Editing a nanobody against a Deinococcus DNA-binding domain

The target was a Deinococcus protein containing a methylated-DNA-[protein]-cysteine S-methyltransferase DNA-binding domain, and the sequence used may cover only that domain.

Target sequence: MKYTGTSMDEAFKKAVVQVVLGIPYGQTMSYGGVALEAGYPGYARHVGNLLAGLSEDDAFEVPWHRVINRSRGISTYRRGIGDLQRKLLVAEGVTFKGEKIAKEHFLG

Starting nanobody (VHH): QVQLVESGGGLVQAGGSLRLSCAASGSISRIVFMGWYRQAPGKERELVAAIFPDGRTNYADSVKGRFTISRDNAKNTVYLQMNSLKPEDTAVYYCNFLQLGGGGRRFSADDYWGKGTPVTVSS

Predicted structure:
């Protein structure tokens, strides 16, 4: 099945953005958890691609930094912004055990 | 470019109060938080308080209930009210503005720091 940018793409974006906007300060969710809550189980990679592609304005408003991998790690180091994501989370009161977000800050 | 100037530090007796100010000059947009850090001699710089655009705040456990961060958006200024000061609060205090420069795959951030204002709390 090919991905064509139809009304399904807009429904997916809207649902994912709403889930991410609902993640509280100082809490995080996995890409897979976001996909599941948005009604698109199994779409963790698509969530990652969507968040990586946010417009400048959307990236300021949507708390993409609260989305992490299922091992409670920051995946954005590969994009050169892992330190930024870590700084944002620490400013919200998130604690780390090594490179992992502490379990009390992880919703799933 | 953003330049940050701290003021309000100094010597104060334990139990006293100080109010730190940090004024930003230059073009200010897309600030994702403003905060105060401190560094005591021989120690790493640590977050003291942060304030976010929607007014939410976060504090280090060691200062909760004693310190209050606030801001004046019209003046691009952030404040730290420090009450019930202890000798352990002795440090150089730095203000920090984090500006998000871009979005998506090519995110950048500008991490602006003041030069620091020393605070000494004597017993």
């Amino acid at each position: 099945m090919k991905y064509t940018g139809t009304s399904m793409d807009e429904a997916f974006k809207k649902a994912v953005v709403q889930v991410v906007l609902g993640i509280p300060y100082g809490q995080t969710m996995s890409y897979g958890g976001v996909a599941l809550e948005a009604g698109y189980p199994g779409y963790a990679r698509h969530v990652g691609n969507l968040l990586a592609g946010l417009s400048e304005d959307d990236a300021f408003e949507v708390p993409w930094h609260r989305v992490i991998n299922r091992s409670r790690g920051i995946s954005t180091y590969r994009r050169g912004i892992g330190d930024l994501q870590r700084k944002l989370l620490v400013a919200e009161g998130v604690t780390f055990k090594g490179e992992k977000i502490a379990k009390e800050h992880f919703l799933g | 470019q953003v330049q940050l100037v701290e003021s309000g530090g100094g010597l104060v007796q334990a139990g006293g109060s100080l109010r730190l100010s940090c004024a930003a000059s230059g073009s200010i947009s897309r600030i994702v938080f403003m905060g105060w850090y401190r560094q005591a001699p021989g120690k790493e710089r640590e977050l003291v308080a942060a304030i976010f655009p929607d007014g939410r705040t976060n504090y280090a456990d060691s200062v909760k209930g004693r310190f209050t961060i606030s801001r004046d958006n019209a003046k691009n200024t952030v404040y730290l009210q420090m009450n019930s000061l202890k000798p352990e609060d002795t440090a150089v205090y730095y203000c920090n503005f984090l500006q998000l420069g871009g979005g998506g795959r090519r995110f950048s951030a500008d991490d602006y720091w003041g030069k620091g204002t020393p605070v000494t709390v004597s017993s």

Numbering runs sequentially along each chain and follows no antibody scheme. All structures and binding effects described here were computed, and none has been checked by experiment.

The site was largely helical. One part held the target's acidic Glu56 and Asp57 along with Phe60, and faced the nanobody's CDR1 and CDR3. Another ran through the target's Leu84, Lys87 and Leu88 to Ala91 and Glu92, with CDR2 covering those last two and the loop residue Tyr25. Each candidate was a single edit to the incumbent, meaning the best design so far, which at first was the starting nanobody.

1. With I31L applied in CDR1, binding to the target was predicted to be enhanced. The binder's Ile31 had only grazed the target's Phe60, and leucine did the same. Nearby, the binder's Arg30 lost its salt bridge to the target's Glu56, and the binder's Val32 came off Phe60, so the contacts did not explain the gain. Moving the side chain's branch point away from the backbone may have suited the loop's shape. I31L was carried forward.

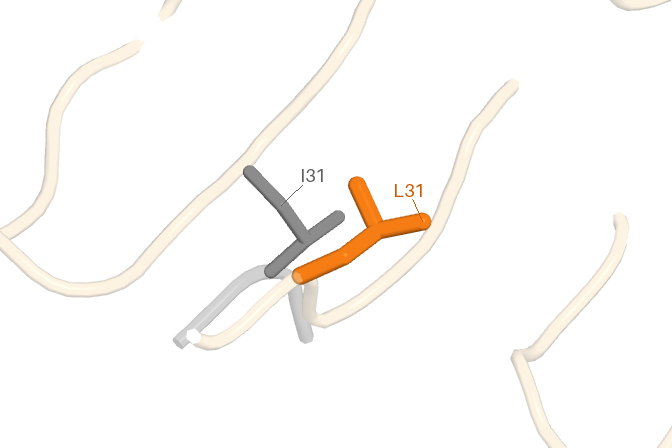
The I31L edit, with no target residue near enough to draw; in the close-ups the old side chain is gray, the new one orange and target residues blue. These views use one predicted model apiece and draw its polar contacts as dashes; the text follows the consensus of the predictions, so the two can differ.

2. Predicted binding after F33L, also in CDR1, was weaker. Leucine lay against the target's Lys87 and Ala91, as phenylalanine had. Elsewhere the binder's Val32 and Leu100 picked up packing on the target's Phe60 and Ala59, while its Arg106 lost a hydrogen bond to the target's Leu54 backbone. A flat ring probably covered this stretch of helix more fully than the smaller leucine could. Phe33 stayed.

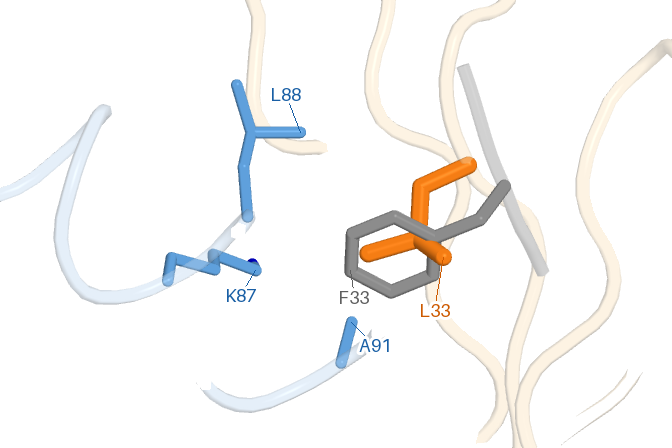
F33L with the target's Lys87, Leu88 and Ala91.

3. The R56S variant's computed affinity sank below the incumbent's. This CDR2 position rested against the target's Tyr25 both before and after the edit. A long arginine can lay much more surface along an aromatic ring than serine can, so the likely cost was a thinner contact with the same partner. The edit was dropped.

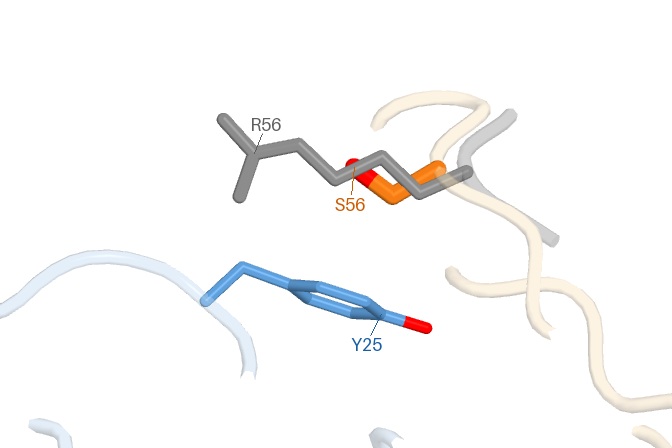
R56S with the target's Tyr25.

4. The modeled complex suggested that N58Y, in CDR2, greatly loosened binding relative to the incumbent. The binder's Asn58 had hydrogen-bonded to the backbone of the target's Ala91 and packed against Glu92. Tyrosine touched Ala91 and Gly93 but made no such bond. The binder's Ala50 also came away from Ala91, and its Arg106 lost a hydrogen bond to the target's Gly53 backbone. Near the end of a helix, backbone carbonyls are often free to accept a hydrogen bond, and a short amide was probably well placed to supply one where a bulky ring was not. Asn58 was retained.

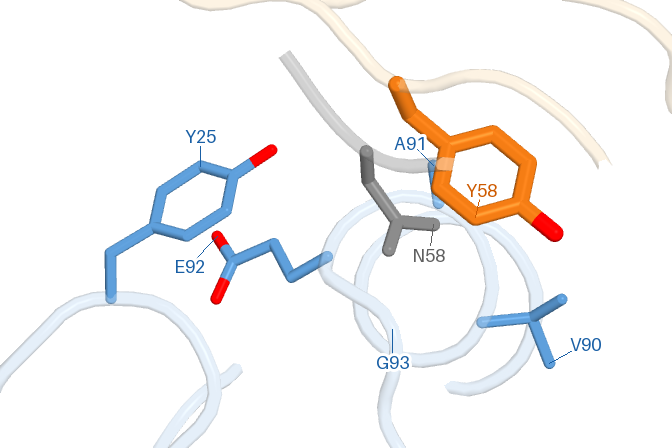
N58Y with the target's Tyr25 and residues Val90 to Gly93.

5. Per the model, N58V severely impaired recognition of the target. The variant could not be placed on the target with confidence, so there were no new contacts to read. Valine is close to asparagine in size, but its side chain cannot hydrogen-bond to the target's Ala91 backbone. That pointed to the missing amide as a problem shared with tyrosine, whatever bulk had added. The incumbent stood.

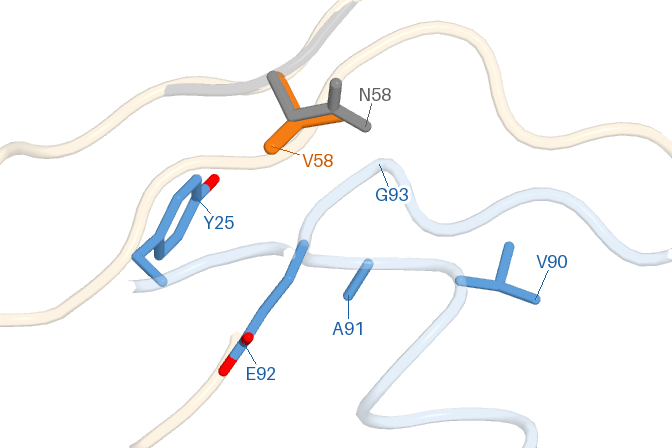
N58V laid onto the earlier design's pose, with the target's Tyr25 and residues Val90 to Gly93.

6. With D111Q applied in CDR3, modeled binding was reduced. The binder's Asp111 had packed against the target's Lys87 and formed a salt bridge with it. Glutamine kept the packing and made a neutral hydrogen bond, and the binder's framework Tyr37 gained a hydrogen bond to the same lysine. These apparently did not make up for losing the charge pair, and Asp111 stayed.

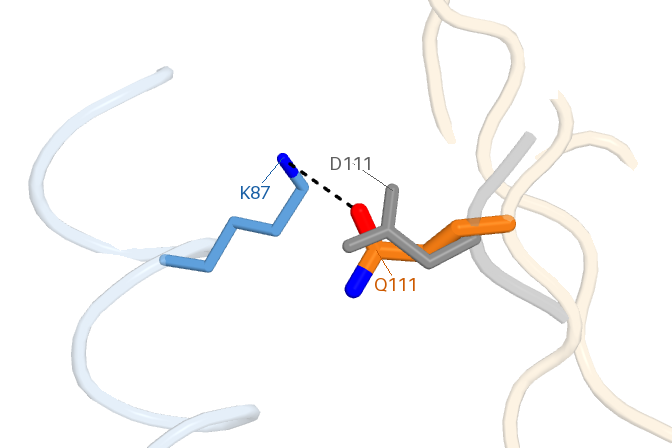
D111Q with the target's Lys87.

7. Binding after L98I, in CDR3, was predicted to be much weaker. The binder's Leu98 had nestled among the target's Leu84, Lys87 and Leu88, whereas isoleucine reached only Leu84. The rest of the interface shifted too. The binder's Val32 gained packing on the target's Phe60 and Leu84, as did its Phe52 on Leu88, but its Leu47, Ala50 and Asn58 lost their packing on Val90, Ala91 and Glu92, respectively. The two side chains are equally large and similarly hydrophobic, so shape was the likely cause: branching next to the backbone seemed to change how the nanobody sat on the helix. The edit was discarded.

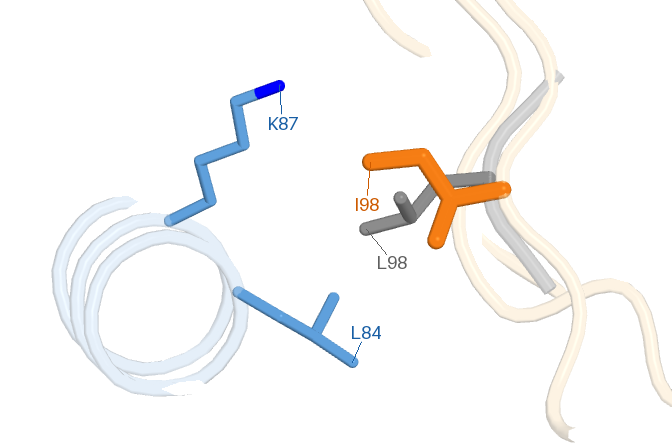
L98I with the old binder laid onto the new pose, showing the target's Leu84 and Lys87.

8. The F52N variant's predicted affinity fell far below the incumbent's. In CDR2, the Phe52 ring had spanned the target's Tyr25, Ala91 and Glu92. Asparagine merely brushed Tyr25 and Arg66. New packing appeared elsewhere, with the binder's Val32 and Pro53 on the target's Phe60 and its Leu100 on Ala59, but did not compensate. A small polar group presumably could not fill the space between the target's loop and helix. Phe52 was kept.

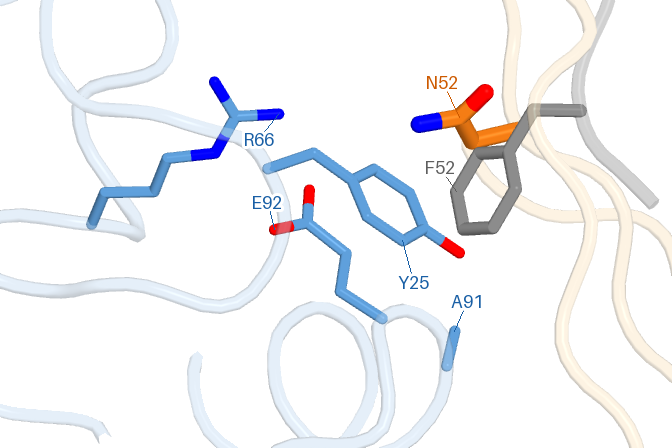
F52N with the target's Tyr25, Arg66, Ala91 and Glu92.

9. The modeled complex suggested that R105H, in CDR3, made little difference to binding. The binder's Arg105 had been only in glancing contact with the target's Glu56, and histidine had no consistent partner. Sitting near an acidic residue had evidently not given this arginine much to contribute. The incumbent remained in place.

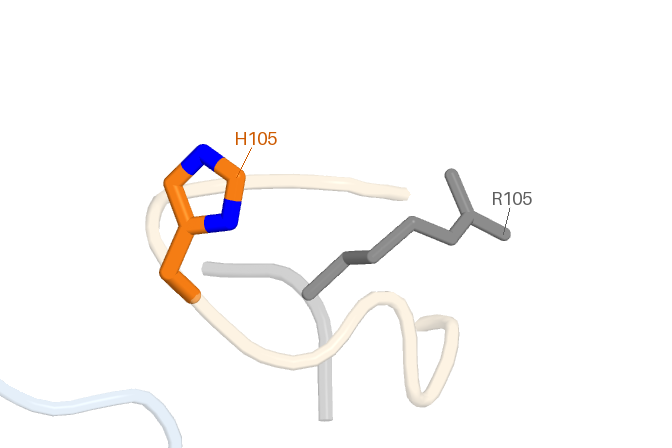
R105H, with no target residue within drawing range.

10. Per the model, R105E probably left recognition of the target intact. The arginine's slight touch on the target's Glu56 disappeared, and glutamate found no lasting contact. When even a charge reversal has so little predicted effect, the side chain most likely faces solvent. With nothing gained, Arg105 stayed.

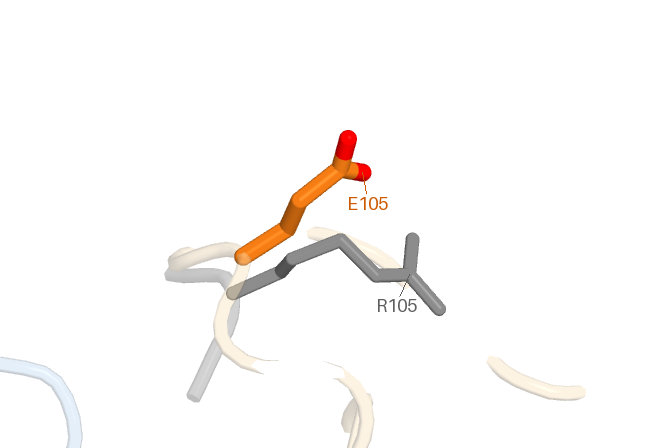
R105E, with no target residue close enough to be shown.

11. With D111N applied, binding was expected to be reduced. Asparagine still packed against the target's Lys87, and the binder's Tyr37 again gained a hydrogen bond to it, but the salt bridge was gone. This was a cleaner comparison than glutamine, because asparagine has nearly the shape of aspartate. Together, the two amides implied that the negative charge was what mattered. The edit was not kept.

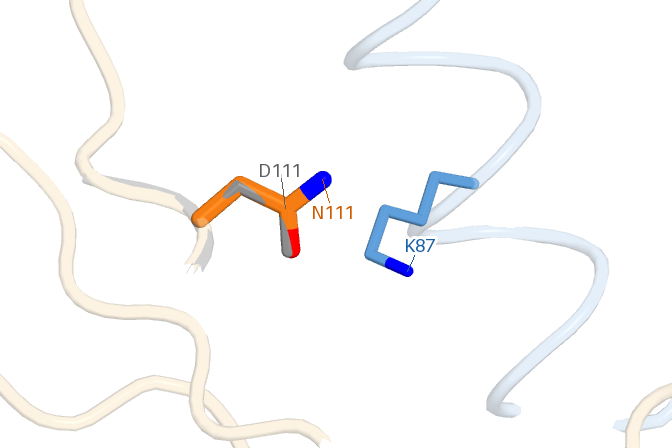
D111N with the target's Lys87.

12. Computed binding after R30L, in CDR1, was far weaker. The binder's Arg30 had done two jobs, packing against the target's Phe60 and forming a salt bridge with Asp57. Leucine managed only the packing. This part of the target puts acidic residues beside an aromatic one, which plausibly suits a long side chain with a hydrocarbon stem and a positive tip. Arg30 was retained.

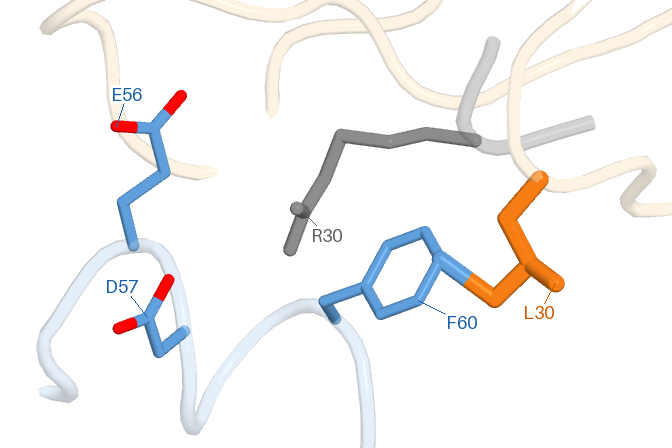
R30L with the target's Glu56, Asp57 and Phe60.

13. The R106A variant's predicted affinity rose above the incumbent's. In CDR3, Arg106 had hydrogen-bonded to the backbone of the target's Ala52, Gly53 and Leu54 and packed against Ser55 and Glu56. Alanine only skimmed Leu54, Ser55, Glu56 and Ala59, but the backbone of the binder's Gly102 and Gly103 now hydrogen-bonded to the target's Glu56. Removing the long side chain may have let the glycine-rich loop settle differently, and may have saved the cost of immobilizing and desolvating an arginine. A well-connected residue is not necessarily a net benefit. R106A joined I31L in the new incumbent.

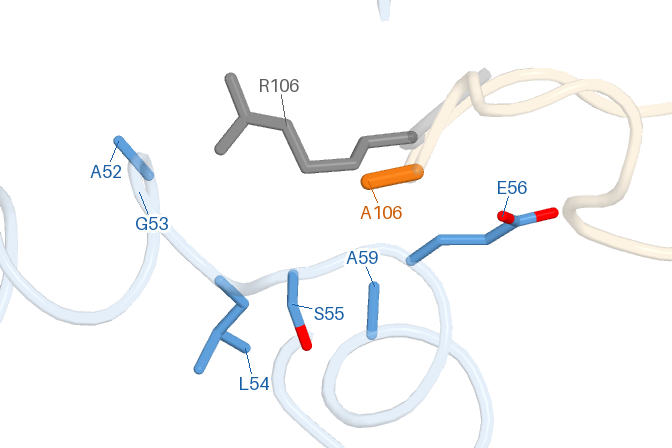
R106A with the target's residues Ala52 to Glu56 and Ala59.

14. The modeled complex suggested that N58I loosened binding drastically. In the incumbent, the binder's Asn58 was hydrogen-bonded to the backbone of both Val90 and Ala91 of the target, and packed against Glu92. The isoleucine variant yielded no reliable binding arrangement. As with valine, a branched hydrocarbon had nothing to offer those polar backbone groups, which probably accounted for the loss. Asn58 stayed.

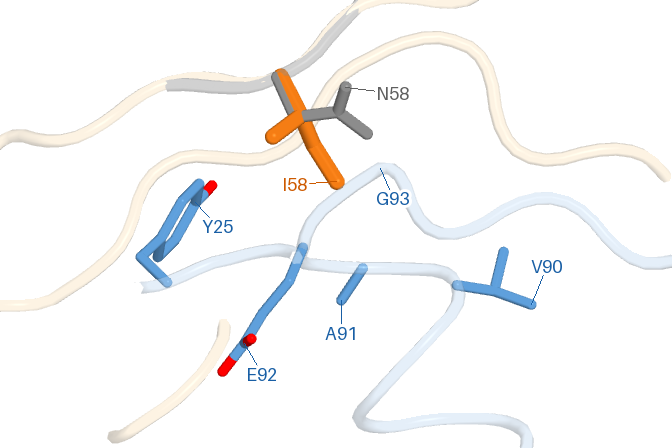
N58I laid onto the earlier design's pose, with the target's Tyr25 and residues Val90 to Gly93.

15. Per the model, R30M probably impaired recognition of the target. Methionine kept the arginine's contact with the target's Phe60, but neither its packing on Glu56 nor its salt bridge to Asp57. The binder's Gly103 and Gly104 lost backbone hydrogen bonds to Glu56, its Arg56 came close to the like-charged target Arg66, and its Leu100 gained packing on Leu84. The drop was milder than with leucine, although the incumbent had changed in between. Both results suggested that hydrophobic contact alone could not replace the positive charge, and Arg30 was kept.

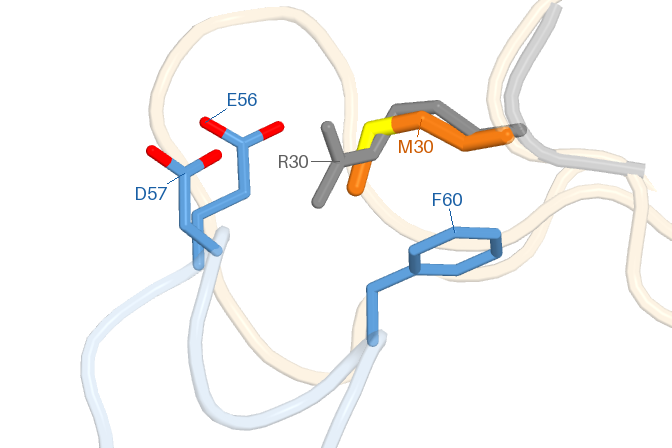
R30M with the target's Glu56, Asp57 and Phe60.

16. With N58V applied, this time to the incumbent carrying R106A, predicted binding was sharply reduced. Valine removed the amide that had bonded to the target's Val90 and Ala91 backbone, and again no trustworthy complex emerged. The apparent need for that amide thus held in both backgrounds. The edit was dropped.

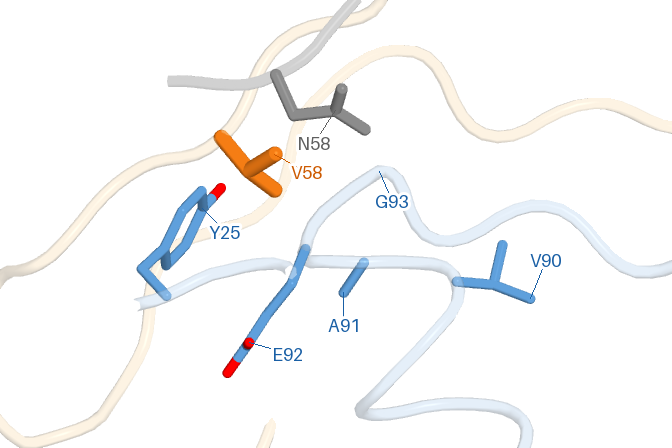
N58V with the target's Tyr25 and residues Val90 to Gly93.

17. Modeled binding after R56Y, in CDR2, was stronger. Arginine had packed only against the target's Tyr25. Tyrosine kept that contact, added packing on Glu92 and hydrogen-bonded to the Glu92 backbone. The binder's Asp54 gained packing and a hydrogen bond with Tyr25, and its framework Leu47 reached Ala91, although its Gly103 lost the bond to the target's Glu56. Taken with the serine result, this suggested that the position rewarded a large side chain and did not need a charge, with a ring and hydroxyl able to link the target's loop and helix. R56Y was carried forward.

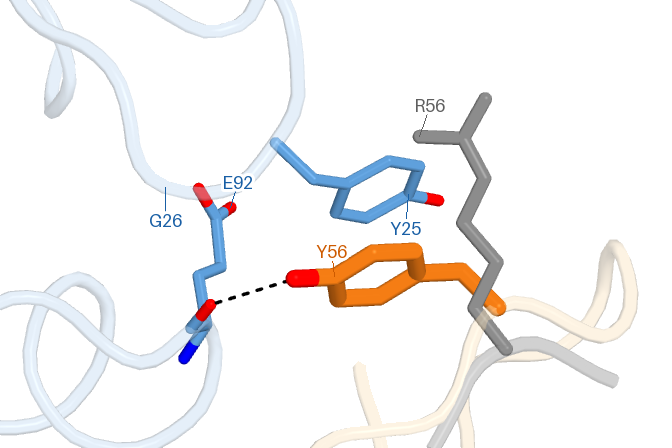
R56Y with the target's Tyr25, Gly26 and Glu92.

The best design overall carried I31L, R56Y and R106A. It was predicted to bind far better than the starting nanobody, with a confidently modeled interface.

Final sequence: QVQLVESGGGLVQAGGSLRLSCAASGSISRLVFMGWYRQAPGKERELVAAIFPDGYTNYADSVKGRFTISRDNAKNTVYLQMNSLKPEDTAVYYCNFLQLGGGGRAFSADDYWGKGTPVTVSS

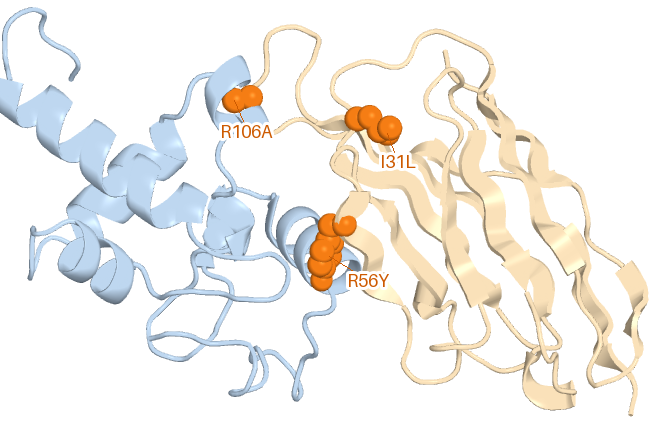
The whole final complex, with the target in pale blue, the binder in pale orange and the side chains that differ from the start as orange spheres.

The predictions favored a binder that gripped the target's Leu84 to Glu92 stretch and the nearby Tyr25 with closely fitted side chains. On the binder, that meant leucine at 98, phenylalanine at 33 and 52, tyrosine at 56, and above all an asparagine at 58 to hydrogen-bond to the target backbone at Ala91. They also favored two charge pairs, binder Arg30 with the target's acidic Glu56 and Asp57 patch, and binder Asp111 with the target's Lys87. The binder's Phe107 packed against the target's Ala52, Ala59, Trp64 and Ile81 in the final model, but was never varied.

At the edges, the models preferred leucine at binder position 31 and a small alanine at 106, and were indifferent to the edits at 105. They argued against shrinking the side chains at 33, 52 or 56, putting isoleucine at 98, neutralizing 30 or 111, or trading the amide at 58 for an aromatic or branched hydrophobic side chain.